Mutating a nanobody against pyridoxamine 5-phosphate oxidase

The target is pyridoxamine 5-phosphate oxidase from Actinomycetes.

Target sequence: MEPYEVTEVLNRPLSRELLARDLTRLAYVAKDGTPRNIPIGFTWNGSQIVMCTAKNAPKLPSLRRNPQVALTIDTEVHPPKLLLVRGRAELDVVDGIPEEYLQMNGSYQMTPEQRTVWEEQVHALYDGMVRIVVTPTWAKLIDFESTMPTAVEELIRRQEERQRG

Starting nanobody, numbered sequentially along the chain: QVQLQESGGGLVQAGGSLRLSCAASGSLRDILMEGWYRQAPGKQRELVAAIINGRRIKYANSVKGRFTISRDNAANTVYLQMNSLKPEDTAVYYCNVAKEHWYRPFYSYWGQGTQVTVSS

In silico complex, binder last:
């Protein structure tokens, strides 16, 4: 998939809506060669998907060995809307708390006072983190409200032919 | 879910002592931070003492040397021993547990609070 095609997909209005969410499913290959698939918070910064984790998180050695990942961002409602992304995970060890970490709890509602205490607790817990940075190299937007799978389209066409015949 | 029940607050004269207890129940795995906060009228809730990752202890400067946090692992109870109490320690004291959520930043659980009043 060419870079301009990825950019075009990711800039569609529905893609922007999905990228404004804060939860994805991260698929990666473990050290034993078998797949893992986990929920994880993310922030979209306009060009990269950023996930943040503790420096000792178990997924980090696996990502160092094999940085190829796949991500699903969806609505979990009907009709389904989802963005599929593939890319390479780059690991960036940082001091302090990444802004992306602070941004990715938007689905976790807090009052301003609760937010202030929460941010203080974040700084007390972490003196640094690892940013898992994915630059998309492949993307697919699926909107079941406005499209249907090719196999379903074929079934409908065959049924219509039978009724005319 | 975590339920927290505080006890041990009350009225005490300056220079006195109190021991606060926080009994925790429910899902107690993956605790990142546990401890005590306090809030005086018209002020923000502030950290008093915390046990971080089960190993590091942090105290507010205003209580260092006077207050001691400890944990009874068998009873799932966190204690705050408050010695040499001062009128400025008057506040509602809240127990807090910060627990890892699998897929997002941690979530904090709070007790209902217990009043500590230190008379001069």
């Amino acid at each position: 998939m060419e870079p301009y095609e990825v950019t075009e997909v990711l800039n569609r209005p529905l893609s922007r809506e999905l990228l404004a969410r804060d939860l994805t499913r991260l698929a990666y290959v473990a050290k034993d060669g078998t797949p893992r698939n986990i929920p994880i918070g993310f922030t979209w910064n306009g060009s990269q998907i950023v996930m943040c984790t503790a420096k000792n998180a178990p997924k980090l050695p696996s990502l160092r060995r094999n940085p190829q990942v796949a991500l699903t961002i969806d609505t979990e409602v009907h009709p389904p809307k989802l963005l599929l992304v593939r890319g390479r995970a780059e690991l960036d060890v940082v001091d302090g708390i990444p802004e992306e970490y602070l941004q990715m709890n938007g689905s976790y509602q807090m009052t301003p006072e609760q937010r202030t205490v929460w941010e203080e607790q974040v700084h007390a817990l972490y003196d640094g983190m690892v940013r898992i940075v994915v630059t998309p190299t492949w993307a697919k937007l699926i909107d079941f409200e406005s499209t249907m799978p090719t196999a379903v389209e074929e079934l409908i066409r065959r049924q219509e032919e039978r009724q005319r015949g | 879910q975590v339920q927290l029940q505080e006890s041990g607050g009350g009225l005490v004269q300056a220079g006195g002592s109190l021991r606060l207890s926080c009994a925790a129940s429910g899902s107690l795995r993956d605790i990142l931070m546990e401890g005590w906060y306090r809030q005086a009228p018209g002020k923000q809730r502030e950290l008093v003492a915390a046990i971080i990752n089960g190993r590091r202890i942090k105290y507010a400067n205003s209580v260092k040397g006077r207050f001691t946090i400890s944990r009874d692992n068998a009873a799932n109870t966190v204690y705050l021993q408050m010695n040499s109490l001062k009128p400025e320690d008057t506040a509602v004291y809240y127990c807090n547990v910060a627990k890892e959520h699998w897929y997002r930043p941690f979530y904090s659980y709070w007790g209902q609070g217990t009043q500590v009043t230190v008379s001069s």

All structures and binding effects here are model predictions, and experiments might show something different.

The first step is M33H, which is predicted to bind about the same as the running best, here the starting nanobody. In CDR1, Met33 rests against the target's Gln121 and Leu125, while histidine only grazes them. That packing seems to contribute little, and methionine stays.

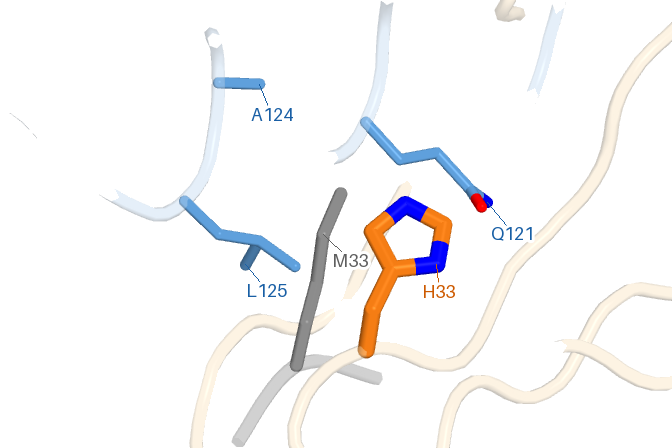
M33H near the target's Gln121, Ala124 and Leu125, with the old side chain in gray, the new one in orange and target residues in blue. Dashes in these pictures mark polar contacts in a single prediction; a bond that most other predictions lack is treated as absent in the text.

Next come N96D and S108F together, and the variant is predicted to associate far less readily than the running best. Both original CDR3 residues hydrogen bond to the target's Gln121, and the variant has no reliable binding pose. A new charge or a bulky ring beside that glutamine could be the trouble, but the two can't be separated. Neither is kept.

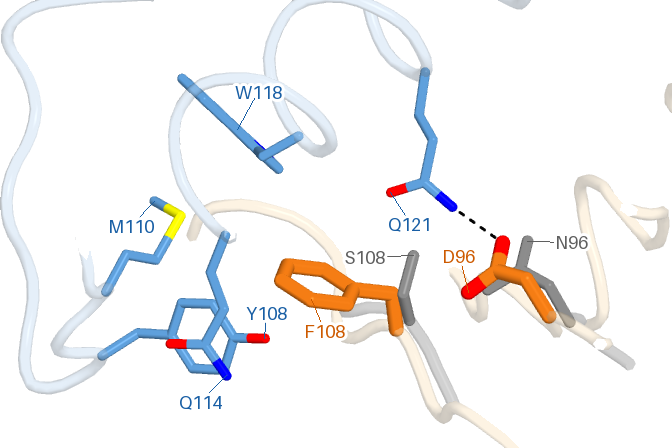
N96D and S108F with the target's Tyr108, Gln114, Trp118 and Gln121.

The Y107F variant is expected to bind about as well as the running best. The binder's Tyr107, in CDR3, leans on the target's Tyr108. Phenylalanine lacks only the hydroxyl, yet makes no lasting contact, which suggests this pairing of rings is dispensable. Tyrosine stays.

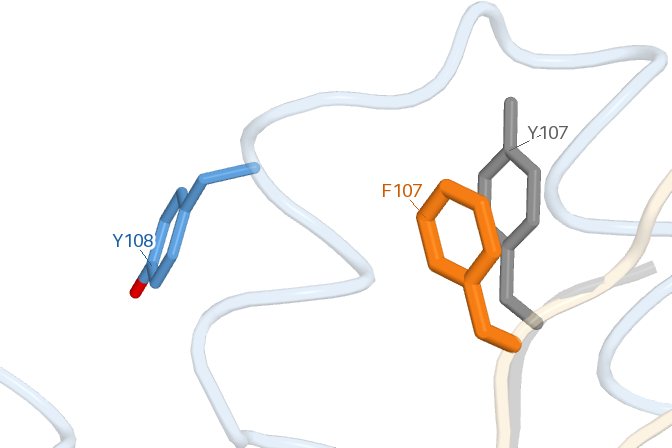
Y107F beside the target's Tyr108.

The predicted effect of P105S with Y107K is neutral. The binder's Pro105, in CDR3, sits against the target's Tyr101, Met104 and Trp118. Serine touches only Tyr101 but adds a hydrogen bond to it, perhaps offsetting the lost hydrophobic packing. Lys107, like phenylalanine before it, gives up the contact with the target's Tyr108. The running best is unchanged.

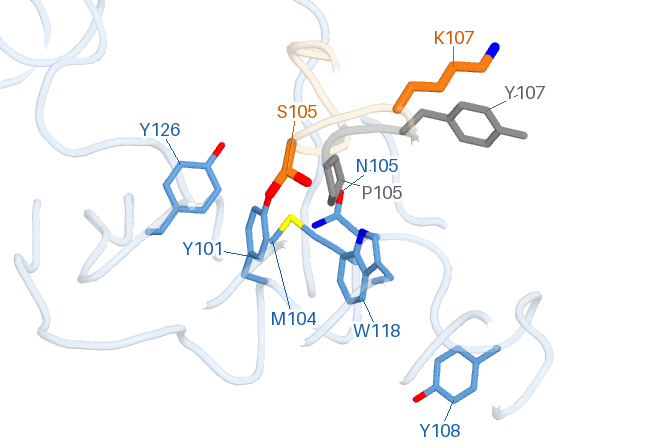
P105S and Y107K with the target's Tyr101, Met104, Tyr108 and Trp118.

Introduced together, Y103V and S108D severely compromise predicted affinity. In CDR3, Tyr103 packs against the target's Leu23 and Pro39 and forms a backbone-to-backbone hydrogen bond with Gly41, while Ser108 bonds to Gln121. The variant can't be placed with confidence. Branched valine might disturb the backbone pairing, or aspartate might be costly to bury, and both are dropped.

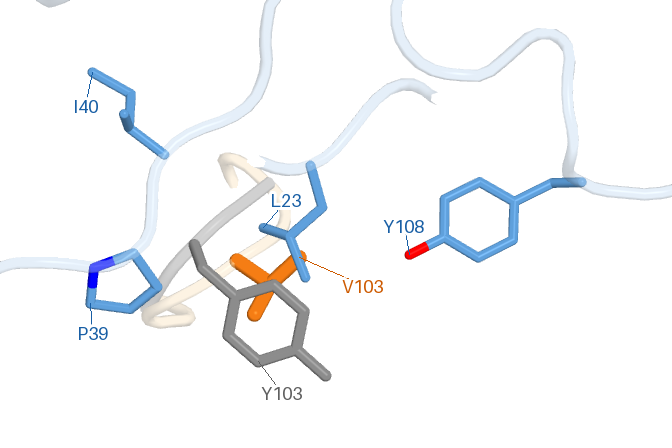
Y103V with the target's Leu23, Pro39, Ile40 and Tyr108.

With W102L, the modelled grip is about as tight as before. The binder's Trp102, also in CDR3, covers Ile38 and Pro39 on a target strand, and the smaller leucine reaches only Pro39. The big indole ring appears unnecessary, but with nothing gained, the mutation isn't carried forward.

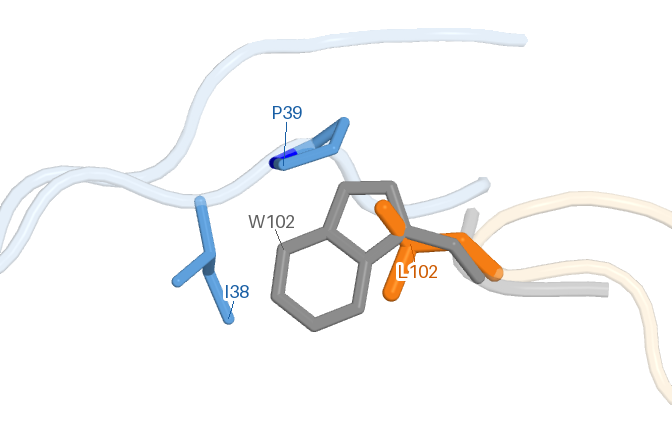
W102L beside the target's Ile38 and Pro39.

Relative to the running best, F106S is predicted to bind worse. The CDR3 residue Phe106 nestles among the target's helical Trp118, Gln121, Val122 and Leu125, whereas serine just brushes Trp118. The binder's Pro105 also loses Trp118, and its Tyr107 loses the target's Tyr108. The ring likely both fills a hydrophobic patch and steadies the surrounding loop, and it stays.

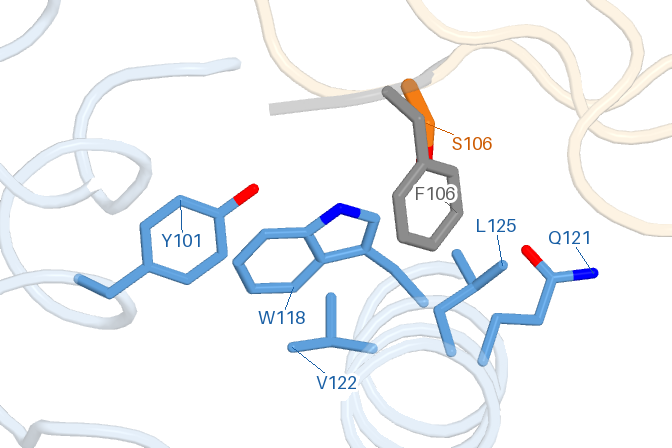
F106S among the target's Trp118, Gln121, Val122 and Leu125.

The S108Q variant is expected to associate about as readily as the running best. The binder trades serine's hydrogen bond to Gln121 for glutamine's packing against Trp118, and Tyr107 slips off the target's Tyr108. So losing this hydrogen bond is probably not enough to explain the earlier pairs containing S108F and S108D. Serine is retained.

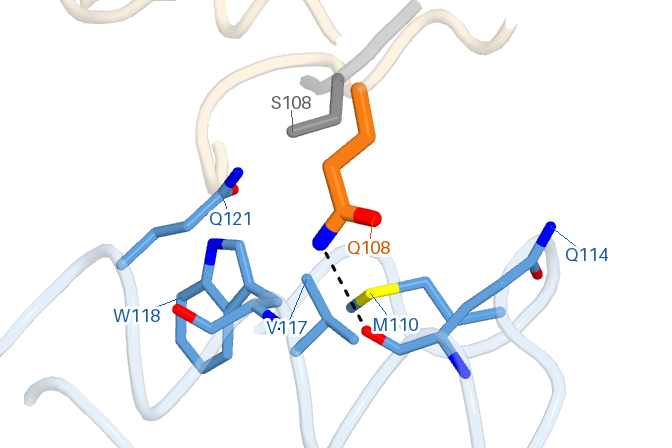
S108Q with the target's Gln114, Val117, Trp118 and Gln121.

The variant with I52H and P105D is predicted to bind much less tightly than the running best. Ile52 in CDR2 touches the target's Leu125, and Pro105 lies against Tyr101, Met104 and Trp118. No dependable pose emerges for the variant. Since serine was tolerated at 105, a charge in that hydrophobic spot is a likelier problem than losing proline, though the histidine could also be responsible. Both are discarded.

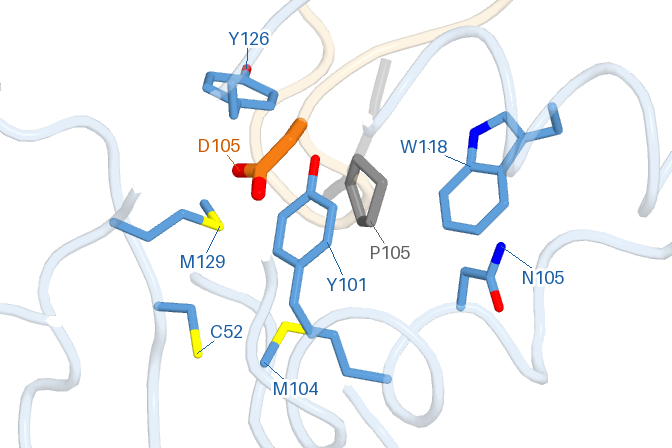
P105D, laid onto the earlier design's pose, with the target's Tyr101, Met104, Trp118 and Tyr126.

The computed effect of L32K on binding is neutral. Leu32 in CDR1 packs against the target's Leu125, and lysine does too, presumably through the hydrocarbon part of its flexible side chain. Elsewhere the binder's Pro105 loses touch with Trp118, at no apparent net cost. Leucine stays.

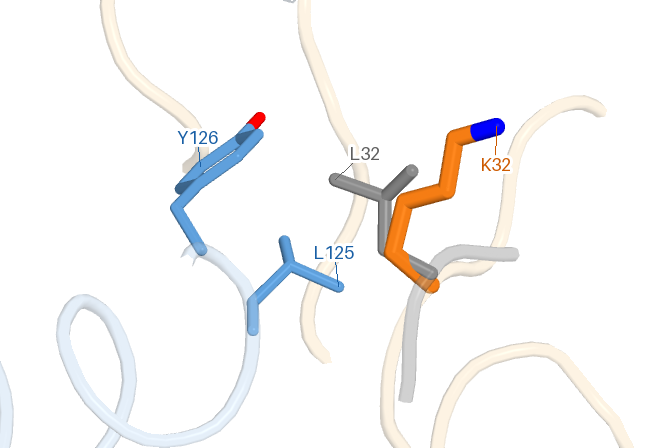
L32K beside the target's Leu125 and Tyr126.

Introduced into CDR3, R104G and Y107G lower the predicted affinity. Both original side chains lie against the target's Tyr108. Gly104 hardly reaches the target's Gly41, and Gly107 has no stable contact. Earlier replacements at 107 were tolerated, so I suspect the loss of arginine or the extra flexibility of two glycines in one loop. The pair isn't kept.

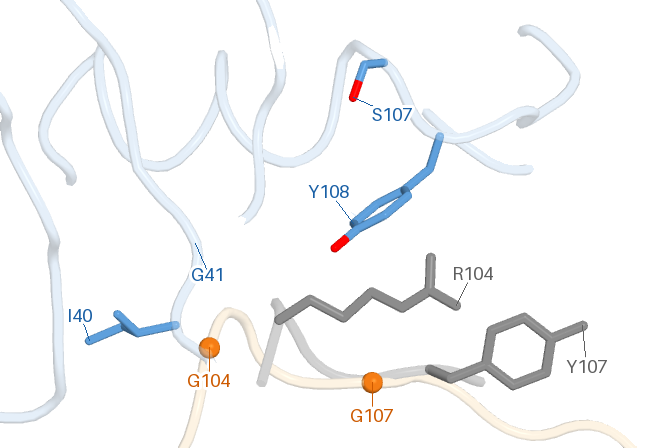
R104G and Y107G with the target's Ile40, Gly41, Ser107 and Tyr108.

With K58V and W102Y, the predicted grip is tighter than before. Position 58 in CDR2 makes no consistent target contact as either lysine or valine, and Tyr102 gives up tryptophan's packing on the target's Ile38 and Pro39. The contacts don't explain the gain, and neither mutation can be credited alone. Both go into the new running best.

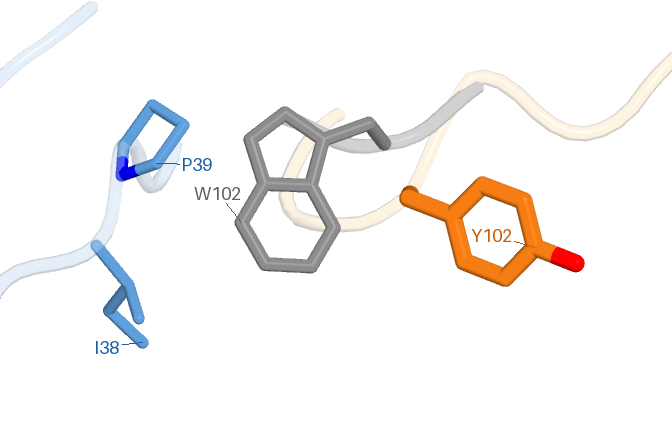
W102Y beside the target's Ile38 and Pro39.

Relative to that running best, R104I with F106Y is expected to bind far worse. In the updated complex, the binder's Arg104 forms a salt bridge with Asp22, packs on Leu23 and hydrogen bonds to Ser107 of the target. Isoleucine does none of this. Tyr106 keeps most of phenylalanine's packing and hydrogen bonds to Gln121 and the Trp118 backbone, but loses Tyr126. The binder's Pro105 also loses Met104 and a backbone hydrogen bond to Tyr108. Arginine's loss is a plausible cause, in line with the glycine pair, but the added hydroxyl may matter too. Both mutations are dropped.

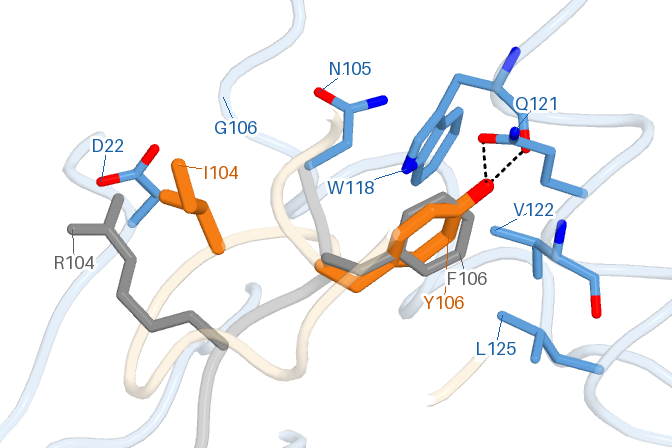
R104I and F106Y with the target's Asp22, Trp118, Gln121, Val122 and Leu125.

The Y103E variant is predicted to associate far more readily than the running best. The binder's Tyr103 now lies along the target's Ile38, Pro39 and Ile40. Glutamate keeps the Ile40 contact and the backbone bond to Gly41, and adds a salt bridge with the target's Lys59. Meanwhile the binder's Tyr102 settles onto Pro39. The gain likely comes from pairing opposite charges while preserving the backbone bond, a combination valine could not have offered. Y103E joins the running best.

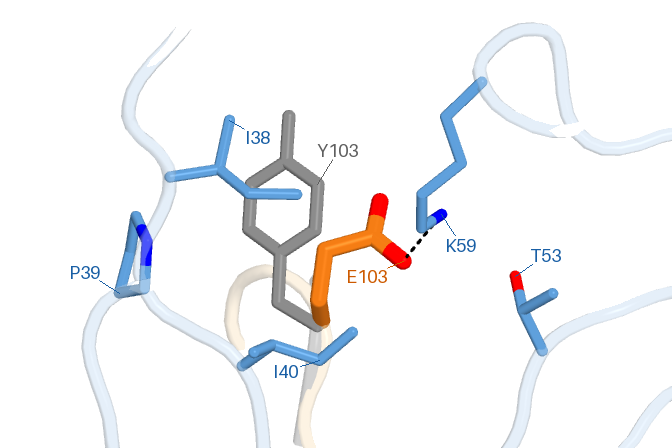
Y103E with the target's Ile38, Pro39, Ile40 and Lys59.

The L32Y variant is expected to bind much less tightly than the running best. Tyrosine packs against the target's Leu125 just as leucine does, so the contacts don't account for the drop. A rigid ring may fit less easily than leucine or lysine, though lysine was tried in an earlier background. Leucine stays.

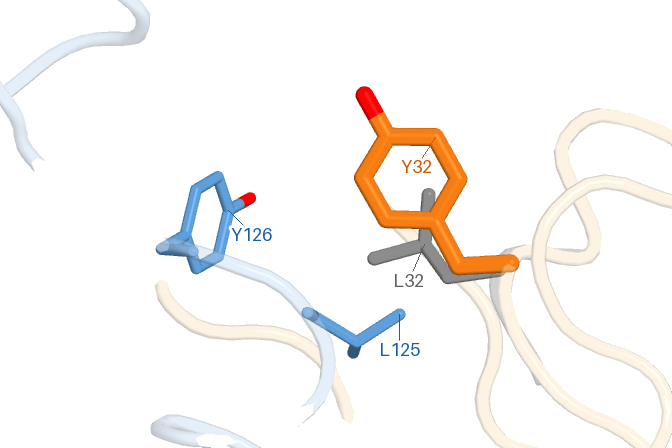
L32Y beside the target's Leu125 and Tyr126.

The overall best design carries K58V, W102Y and Y103E. It has a confidently modelled interface and is predicted to bind far better than the starting nanobody.

Final sequence: QVQLQESGGGLVQAGGSLRLSCAASGSLRDILMEGWYRQAPGKQRELVAAIINGRRIVYANSVKGRFTISRDNAANTVYLQMNSLKPEDTAVYYCNVAKEHYERPFYSYWGQGTQVTVSS

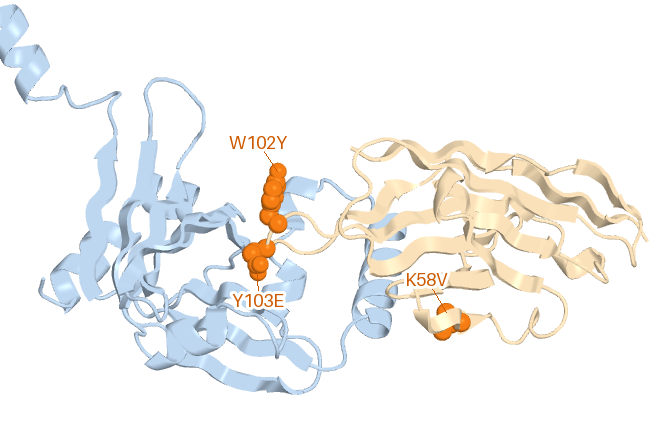
The whole final complex, with the target in pale blue, the binder in pale orange and side chains that differ from the start as orange spheres.

For this target, the predictions favor a CDR3 that combines charge pairing with hydrophobic packing. The clearest preference is glutamate at binder position 103, meeting the target's Lys59 while its backbone bonds to Gly41. They also favor phenylalanine at 106 against the target's Trp118, Val122 and Leu125, and probably arginine at 104 opposite Asp22, although that arginine was only replaced in pairs. The binder's Pro105 packs alongside, while Tyr37, Asn96 and Ser108 hydrogen bond to the target's Gln121. Val58 and Tyr102 are favored as a pair, for unclear reasons.

Binder positions 33, 102 and 107 look more forgiving, and uncharged polar replacements are tolerated at 105 and 108. The predictions argue against serine at 106 and tyrosine at 32. More tentatively, since the evidence comes from paired mutations, they discourage a double glycine in CDR3, aspartate at 96, 105 or 108, phenylalanine at 108, valine at 103 and histidine at 52.